Biochemist: One arginine on a helix of this target catches my eye, because three acidic residues of our small binder crowd around it. The target is a MarR family winged helix-turn-helix transcriptional regulator from Alphaproteobacteria, and the sequence may be only one domain of it. The binder is a 78-residue minibinder. Here are the two chains.

Target: MKSQGSKDGVPPGHAKNAPQNFALEEFLPYRLALLSSLVSRSIQRLYTAEFDISIPEWRIVAILGSGGPMTANDIRGRAAMDKVQVSRAAAKLSDAGHIERRTDPADRRRTTLSLSPSGLNIYNHIVPMALEREAFLQSALSENERDDLIKLLEKLTKRAVDMTSKPVL

Starting binder: MNLLEMYYEMKVFLQMFISEGKSSEVIKKLKDILAEFKKTKSKYNKALNEGDDDEADEYLDEAEKLYDEFFKIVDENQ

Co-folded model of the target and the binder:
């Protein structure tokens, strides 16, 4: 909870310089979030319609397809999913025959997950579809605009990383 | 699929509908679902932190149903 006398270390000059009229639909973080969500949902419809897999199931398939066999703990870190989410999605994929489990010989409490042949088939079908959707999105732009967009996104990402650093000026 | 990510996405689309002047009835429905999702997310996080994985799984299922209901309404009213 944040208050006017908060111990959160609000920098000097904060709040007093807030804009008088705020237009959320012009606020860059909102616009980026909306764009990302619209694109992600377009891709999601493709794989849920064709393969009847959910978003978290696709995240596991994509991580295993691109990164090879790994433990559930590795998947949690890479997918930003907690243990219950990973367990639920992995169980559904296993029940459908799309992933395989093997006990780690070095630690019998650890299970390594990998794509089965059917899971690899799903991965190999979805990746081209996702790339085609990306290309369609980018077709709204010229080659120069695409190059500029990449550079601009890189600049903003670097600045955003700086913003999450401790603000010691 | 992170519940925080789902919640944020729902908020973004609700704000889009408000900005586009969608009917007050549709906006009310979306607000009600979002409020219930927020409650369910809190219960999920509590169950997860307490190590009650079976209870957490039940709240995850409920949250996913609310998310699907929300976006069904969004899709029907675009």
């Amino acid at each position: 909870m944040k208050s006017q006398g908060s111990k959160d270390g609000v920098p000097p000059g904060h709040a007093k310089n807030a804009p008088q009229n705020f237009a959320l639909e012009e606020f860059l973080p909102y616009r980026l979030a909306l764009l990302s969500s619209l694109v992600s949902r377009s891709i999601q419809r493709l794989y849920t319609a064709e393969f009847d897999i959910s978003i978290p199931e696709w995240r596991i398939v994509a991580i295993l397809g691109s990164g090879g066999p790994m433990t559930a703990n590795d998947i949690r870190g890479r997918a930003a999913m907690d243990k219950v989410q990973v367990s639920r999605a992995a169980a559904k994929l296993s029940d459908a025959g799309h992933i395989e489990r093997r006990t780690d010989p070095a630690d019998r409490r650890r299970t390594t997950l990998s794509l089965s042949p059917s899971g690899l088939n799903i991965y190999n079908h979805i990746v081209p579809m996702a790339l085609e959707r990306e290309a369609f999105l980018q077709s709204a732009l010229s080659e120069n605009e695409r190059d500029d967009l990449i550079k601009l996104l890189e600049k903003l990402t670097k600045r955003a990383v700086d913003m999450t650093s401790k603000p010691v000026l | 699929m992170n519940l925080l990510e789902m919640y944020y996405e729902m908020k973004v689309f609700l704000q889009m509908f408000i900005s586009e002047g969608k009917s007050s009835e549709v906006i009310k429905k979306l607000k009600d679902i979002l409020a219930e999702f927020k409650k369910t997310k809190s219960k999920y996080n509590k169950a997860l932190n307490e190590g009650d994985d079976d209870e957490a799984d039940e709240y995850l299922d409920e949250a996913e149903k609310l998310y699907d209901e929300f976006f069904k309404i969004v899709d029907e009213n675009q």

Where does that arginine sit among the other contacts?

Structural biologist: It is the target's Arg88, and the binder's Asp57, Asp61 and Glu64, all on helix 3, form salt bridges with it. Nearby, the binder's Leu60, Leu48 and Tyr44 pack around the target's Val84, and Tyr44 also hydrogen-bonds to the target's Asp82. Helix 1 of the binder lies over a different patch, where Phe13 packs on the target's Ser37, Leu38 and Arg41. Both the structures and the shifts in binding we'll discuss are computer predictions, not laboratory measurements, so whether any of these designs really binds is unknown.

Biochemist: Start with helix 3 of the binder. Would D61E together with F71L be considered an affinity-maturing change?

Structural biologist: No, the pair is predicted to erode affinity, so the working design stays as it was. Before the change, Asp61 packs on and salt-bridges the target's Arg88, while Phe71 packs on the target's Arg41. The mutant has no reliably modelled pose, so its contacts can't explain the loss, and neither mutation can be singled out.

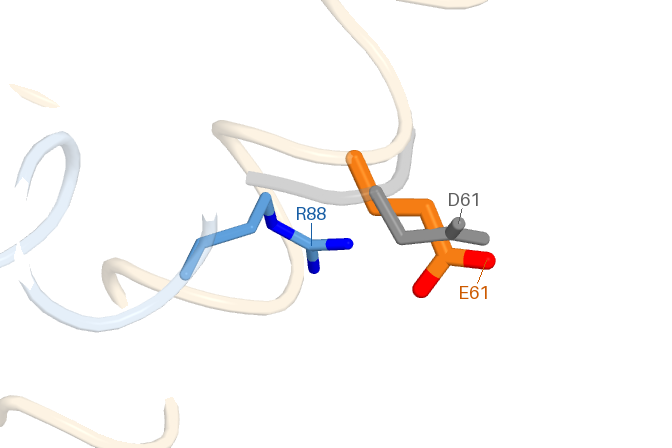
Close-up of D61E with the target's Arg88; the old side chain is gray, the new one orange and the target's residues blue. Each close-up shows one of several predicted models, with close polar atoms joined by dashes; the text follows the consensus of the predictions, so the two can differ.

Biochemist: What's the binding outcome of S19L, on helix 1 of the binder?

Structural biologist: No meaningful shift is predicted, and the working design is unchanged. Ser19 only grazes the target's Glu25, whereas Leu19 packs on both Glu25 and Tyr30. That is more contact without a predicted benefit, perhaps because a nonpolar side chain gains little beside a charged glutamate.

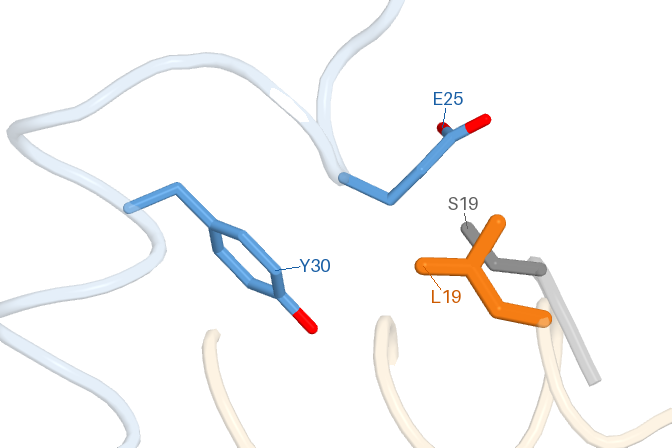
Close-up of S19L with the target's Glu25 and Tyr30.

Biochemist: Now two mutations on helix 2 of the binder, K39E and L48Y. Is the double mutant a gain or a loss for binding, in your view?

Structural biologist: Seemingly neither; the prediction is a wash, and the working design stays put. Residue 39 has no steady contact with the target as either lysine or glutamate. At 48, leucine and tyrosine both pack on the target's Asp82, Lys83 and Val84. Tyrosine probably keeps enough nonpolar surface to stand in for leucine.

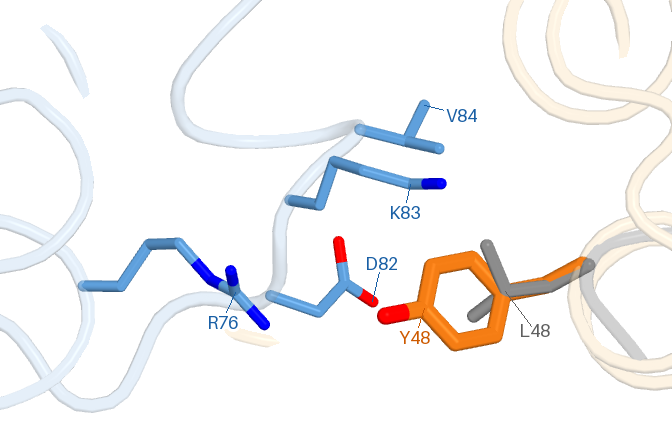
Close-up of L48Y, the old binder laid onto the new pose, with the target's Arg76, Asp82, Lys83 and Val84.

Biochemist: Take L48Y by itself, then. Does it lose or gain affinity relative to the working design?

Structural biologist: Neither gain nor loss is predicted, so nothing is carried forward. Tyr48 again packs on the same three target residues as Leu48. The modelled backbone hydrogen bond from the binder's Met16 to the target's Tyr30 disappears, yet the prediction doesn't move. This single mutant supports the idea that either side chain suits the spot.

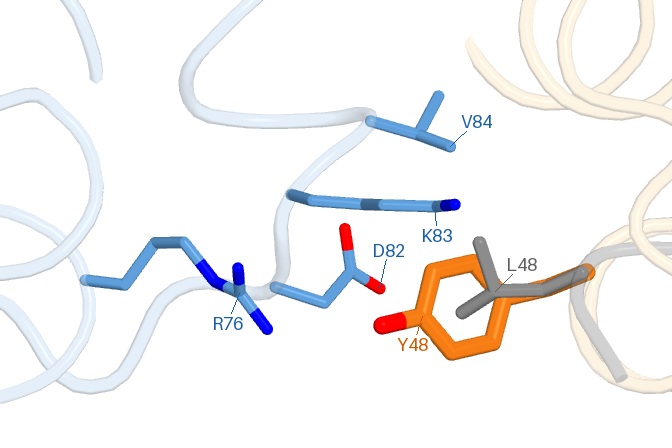
Close-up of L48Y as a single mutation, with the target's Arg76, Asp82, Lys83 and Val84.

Biochemist: I'm tempted to drop F71L plus Q78L, on helix 3 and at the tail of the binder. Would that mean missing a better binder?

Structural biologist: Yes, keep it; the pair is predicted to bind better, and both mutations enter the working design. Leu71 still packs on the target's Arg41, as Phe71 did. Gln78 had no steady contact, while Leu78 lightly touches the target's Leu38, and the binder's Asp75 now packs on Arg45. A nonpolar side chain near Leu38 may help, but the two mutations came together and can't be credited separately.

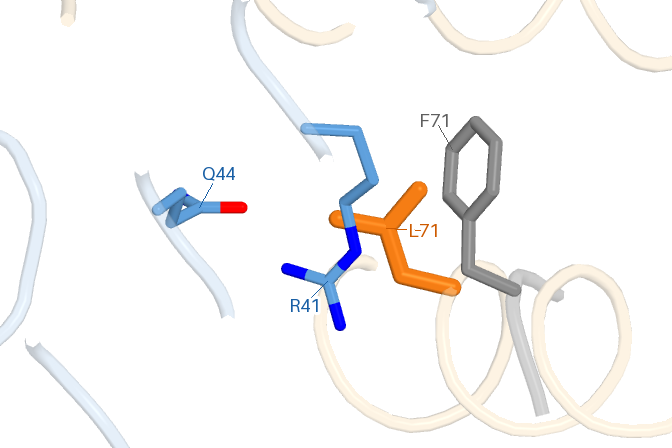
Close-up of F71L with the target's Arg41 and Gln44.

Biochemist: Back to helix 1 of the binder. Would F13I be considered an affinity-maturing change?

Structural biologist: No, it is predicted to erode affinity by a large margin, and the working design keeps Phe13. That phenylalanine packs on the target's Ser37 and Leu38. The isoleucine mutant has no dependable pose to compare, but the likely problem is the loss of a large, nonpolar aromatic ring.

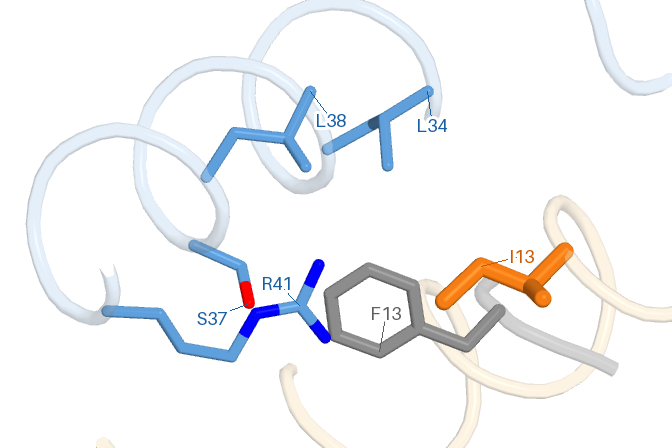
Close-up of F13I with the target's Leu34, Ser37, Leu38 and Arg41.

Biochemist: What's the binding outcome of M16Y, one turn further along that helix?

Structural biologist: An improvement, by prediction, and Tyr16 joins the working design. The backbone hydrogen bond to the target's Tyr30 is present before and after. Met16 packs on the target's Leu34 and Leu38, and Tyr16 only on Leu34. The listed contacts therefore don't explain the gain, though the mutation was made alone, so the gain belongs to it.

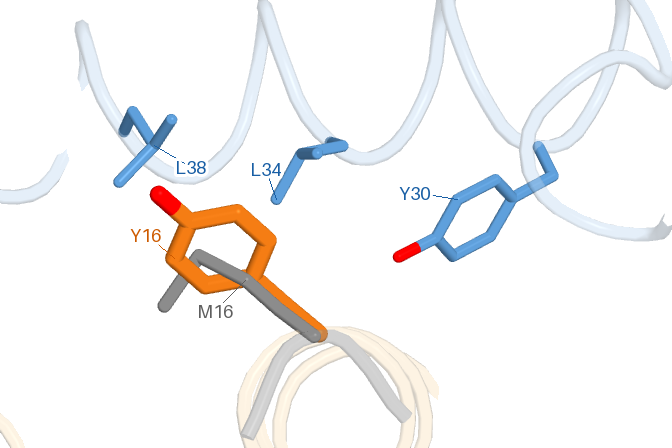
Close-up of M16Y with the target's Tyr30, Leu34 and Leu38.

Biochemist: Next, E9R on helix 1 with A56P on helix 3 of the binder. Would you call that variant a gain or a loss?

Structural biologist: Seemingly a loss, on the prediction, so neither is carried forward. Glu9 lightly touches the target's Ser37 and Gln44; Arg9 packs on Ser37 and hydrogen-bonds to Ser40. Pro56 still packs on Val84, as Ala56 did. However, the binder's Asp53 loses its salt bridge with Lys83 and its packing on Val84, and Asp57 loses its salt bridge with Arg88. Proline often disturbs helices, which could account for this, but the pair doesn't isolate it.

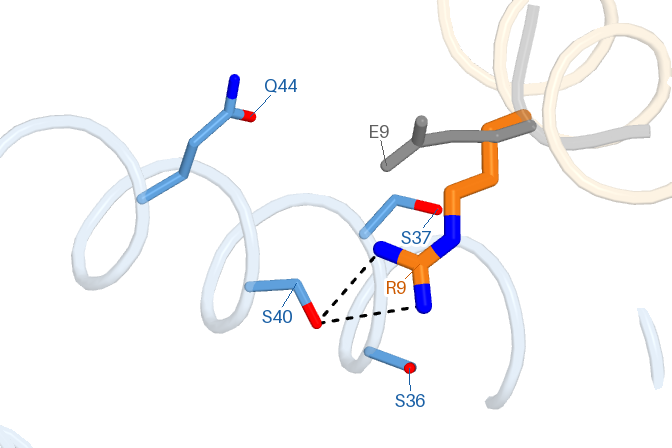
Close-up of E9R with the target's Ser36, Ser37, Ser40 and Gln44.

Biochemist: On helix 3, does the E64Q variant lose or gain affinity relative to the working design?

Structural biologist: It is predicted to lose a great deal of affinity, and Glu64 stays. The glutamate forms a salt bridge with the target's Arg88, while Gln64 merely brushes Pro56. The two side chains are close in size, so the missing negative charge is the probable cause.

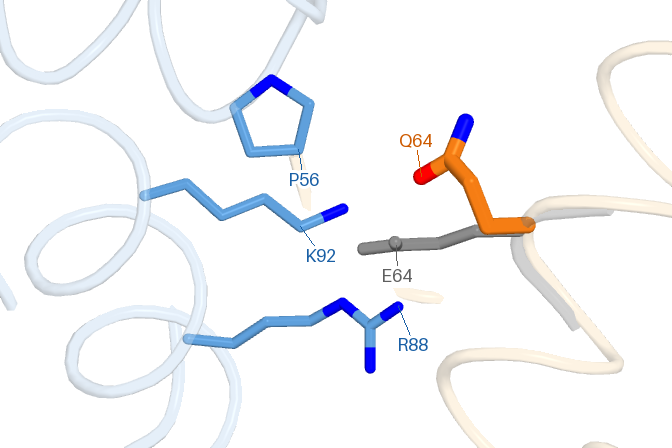
Close-up of E64Q with the target's Pro56, Arg88 and Lys92.

Biochemist: I'm tempted to drop Y44R, on helix 2 of the binder. Would that mean missing a better binder?

Structural biologist: No, drop it; binding is predicted to decline sharply, and the working design is unchanged. Tyr44 hydrogen-bonds to the target's Asp82 and packs on Asp82 and Val84. Arg44 makes a salt bridge with Asp82, but its packing is gone, as is that of Leu48 on both residues and of Asp53 on Val84. Met1 gains packing on Arg59. One new charge pair probably doesn't repay the lost aromatic packing.

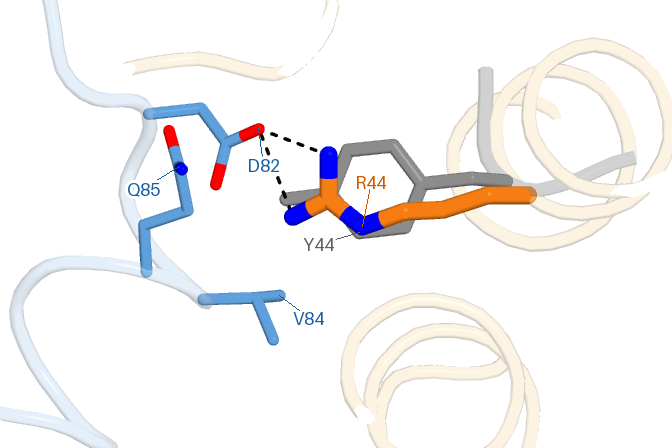
Close-up of Y44R with the target's Asp82, Val84 and Gln85.

Biochemist: And with the ring kept, would Y44W be considered an affinity-maturing change?

Structural biologist: No, it too is predicted to erode affinity severely, so Tyr44 remains. Trp44 just touches Asp82, without the hydrogen bond or the packing on Val84. Leu48 again loses its hold on Asp82 and Val84, and Asp53 loses its salt bridge with Lys83. New contacts by the binder's Asn2 and Glu9 don't make up for it. Tryptophan is bulkier and lacks tyrosine's hydroxyl; either could matter.

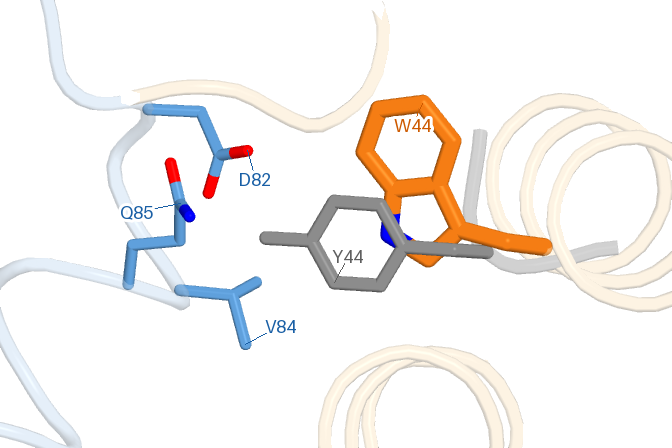
Close-up of Y44W with the target's Asp82, Val84 and Gln85.

Biochemist: What's the binding outcome of F13L combined with L48P?

Structural biologist: A large reduction, by prediction, and neither mutation is kept. Phe13 packs on the target's Ser37, Leu38 and Arg41; Leu13 reaches only Ser37. Pro48 has no steady contact where Leu48 packed on Asp82 and Val84, and Tyr44 loses its packing on those same residues. Both sites lose nonpolar contact, which plausibly hurts, but the blame can't be divided.

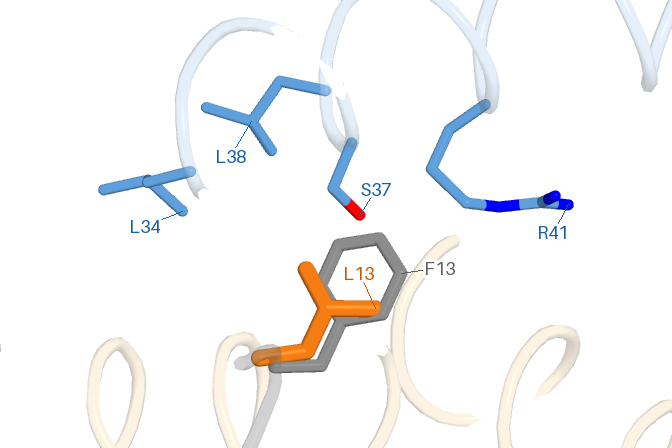
Close-up of F13L with the target's Leu34, Ser37, Leu38 and Arg41.

Biochemist: Now D57L with E58I on helix 3 of the binder, which removes two acids. Gain or loss?

Structural biologist: Seemingly a gain, on the prediction, and both mutations enter the working design. Asp57 gives up its salt bridge with the target's Arg88, and Leu57 packs on Val84 and Arg88 instead. Residue 58 has no steady contact before or after. Leucine probably suits nonpolar Val84, while Asp61 and Glu64 remain to offer Arg88 negative charge. Still, the gain belongs to the pair.

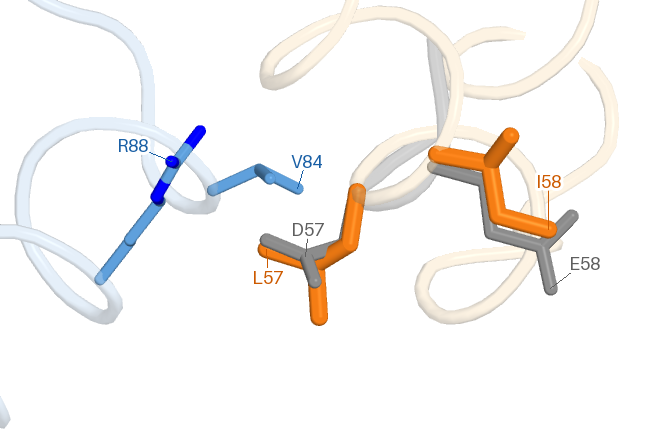
Close-up of D57L and E58I with the target's Val84 and Arg88.

Biochemist: Does L4Q plus L48Y lose or gain affinity relative to this new working design?

Structural biologist: Neither is predicted, so the working design stands. Residue 4, on helix 1 of the binder, has no steady contact as leucine or glutamine. Tyr48 packs on the target's Asp82 and Val84, just as Leu48 does, in keeping with the earlier swaps there.

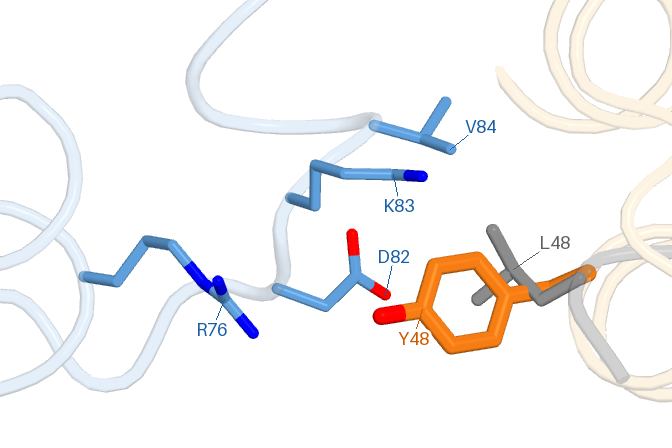
Close-up of L48Y, from the mutant that also carries L4Q, with the target's Arg76, Asp82, Lys83 and Val84.

Biochemist: I'm tempted to drop F13H with D61E. Would that mean missing a better binder?

Structural biologist: No, drop it; a steep decline in binding is predicted, and the working design doesn't change. His13 still packs on the target's Ser37 and Leu38 and adds a hydrogen bond to Ser37. Glu61 keeps the salt bridge with Arg88 but not the packing. Elsewhere, Ala56 loses Val84, Leu60 loses Arg88 and Leu78 loses Leu38. Histidine is smaller and more polar than phenylalanine, a likely handicap here, though D61E came with it.

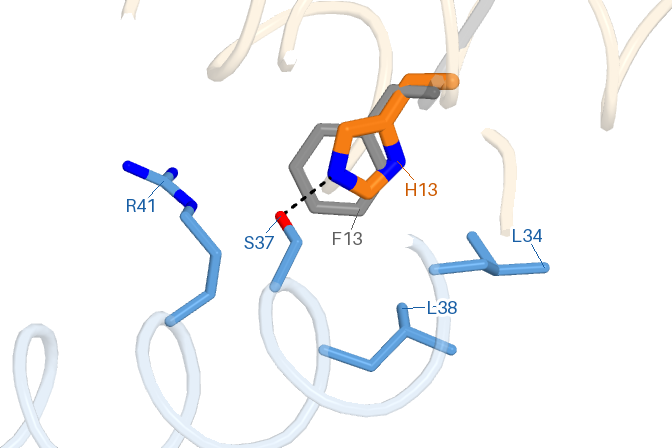
Close-up of F13H with the target's Leu34, Ser37, Leu38 and Arg41.

Biochemist: Would L60F, at the centre of the helix 3 contacts, be considered an affinity-maturing change?

Structural biologist: No, it is predicted to erode affinity heavily, and Leu60 stays. Leucine packs on the target's Val84, Gln85 and Arg88; Phe60 keeps the last two but loses Val84. The larger ring may simply be too big for this position.

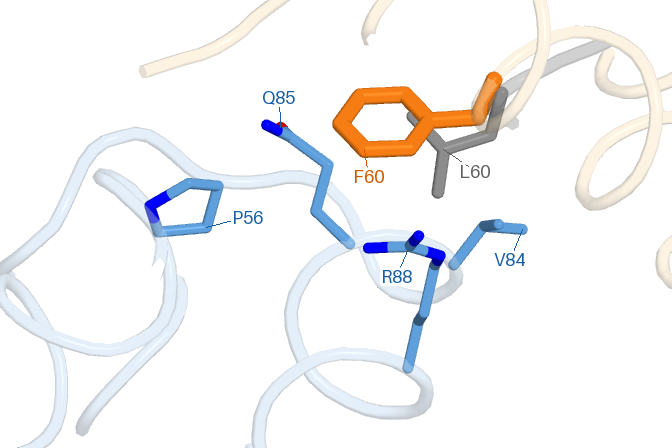
Close-up of L60F with the target's Pro56, Val84, Gln85 and Arg88.

Biochemist: What's the binding outcome of L48Y together with D61E?

Structural biologist: No meaningful shift is predicted, and the working design is kept. Tyr48 packs on the target's Asp82 and Val84, and on Lys83 as well. Glu61 both packs on Arg88 and salt-bridges it, as Asp61 does. The two acids share the same charge, which probably explains the tolerance.

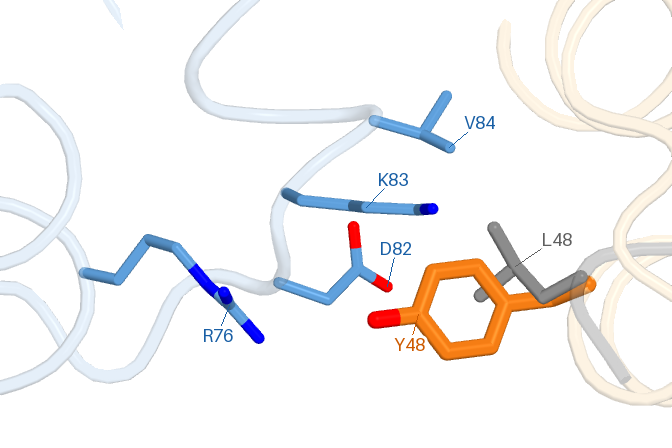
Close-up of L48Y, from the mutant that also carries D61E, with the target's Arg76, Asp82, Lys83 and Val84.

Biochemist: And E5D with S23P, at the two ends of helix 1 of the binder: a gain or a loss?

Structural biologist: Seemingly neither; the prediction is a wash, and the working design is unaltered. Glu5 salt-bridges the target's Arg59, but Asp5 has no steady contact, perhaps because its side chain is shorter. Residue 23 touches nothing steadily in either form. Asn2 gains a backbone-to-backbone hydrogen bond with Ala80, which might offset the lost salt bridge.

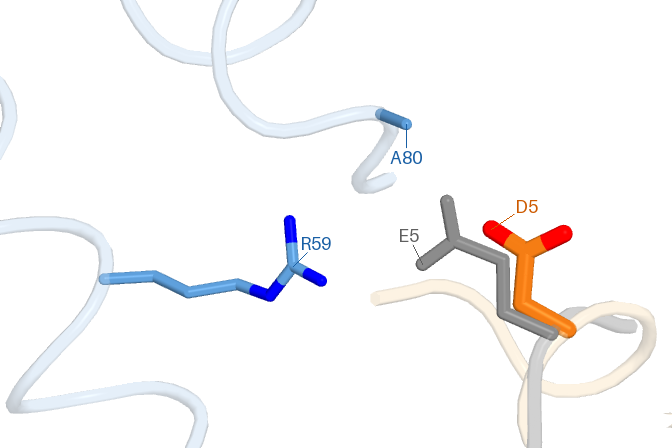
Close-up of E5D with the target's Arg59 and Ala80.

Biochemist: So which design stands at the end?

Structural biologist: The one carrying M16Y, D57L, E58I, F71L and Q78L, predicted to bind far better than the starting binder.

Final binder: MNLLEMYYEMKVFLQYFISEGKSSEVIKKLKDILAEFKKTKSKYNKALNEGDDDEALIYLDEAEKLYDEFLKIVDENL

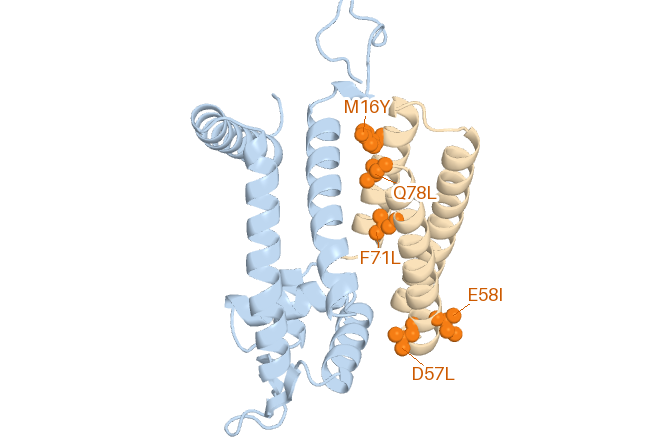
The whole final complex, with the target pale blue, the binder pale orange, and the side chains that differ from the start shown as orange spheres.

Biochemist: What, then, does this target want from a binder?

Structural biologist: The predictions favor a large nonpolar ring at binder position 13, against the target's Ser37 and Leu38. Isoleucine alone fell far behind, as did leucine and histidine in combinations. Position 44 wants tyrosine, which both packs and hydrogen-bonds beside Asp82 and Val84; arginine and tryptophan each failed badly in the models. Position 60 wants leucine rather than the bulkier phenylalanine.

Biochemist: And around Arg88?

Structural biologist: Keep the negative charge at 64, since glutamine there was costly. At 61, aspartate is the safer choice: glutamate was neutral alongside L48Y, but its other two pairings did worse. Not every neighbour must be acidic, as leucine at 57 came with a gain, shared with isoleucine at 58.

Biochemist: Where is there freedom, and what should be avoided?

Structural biologist: Position 48 accepts leucine or tyrosine, and tyrosine is favored at 16. Leucines at 71 and 78 are favored as a pair. Positions 4, 5, 19, 23 and 39 look tolerant of the few changes tried. Be wary of proline at 48 or 56, because both appeared in losing pairs, though neither was tested alone. Above all, don't count new contacts as proof of a gain: Arg44 and His13 each made a new polar contact, and their mutants were still predicted to bind far worse.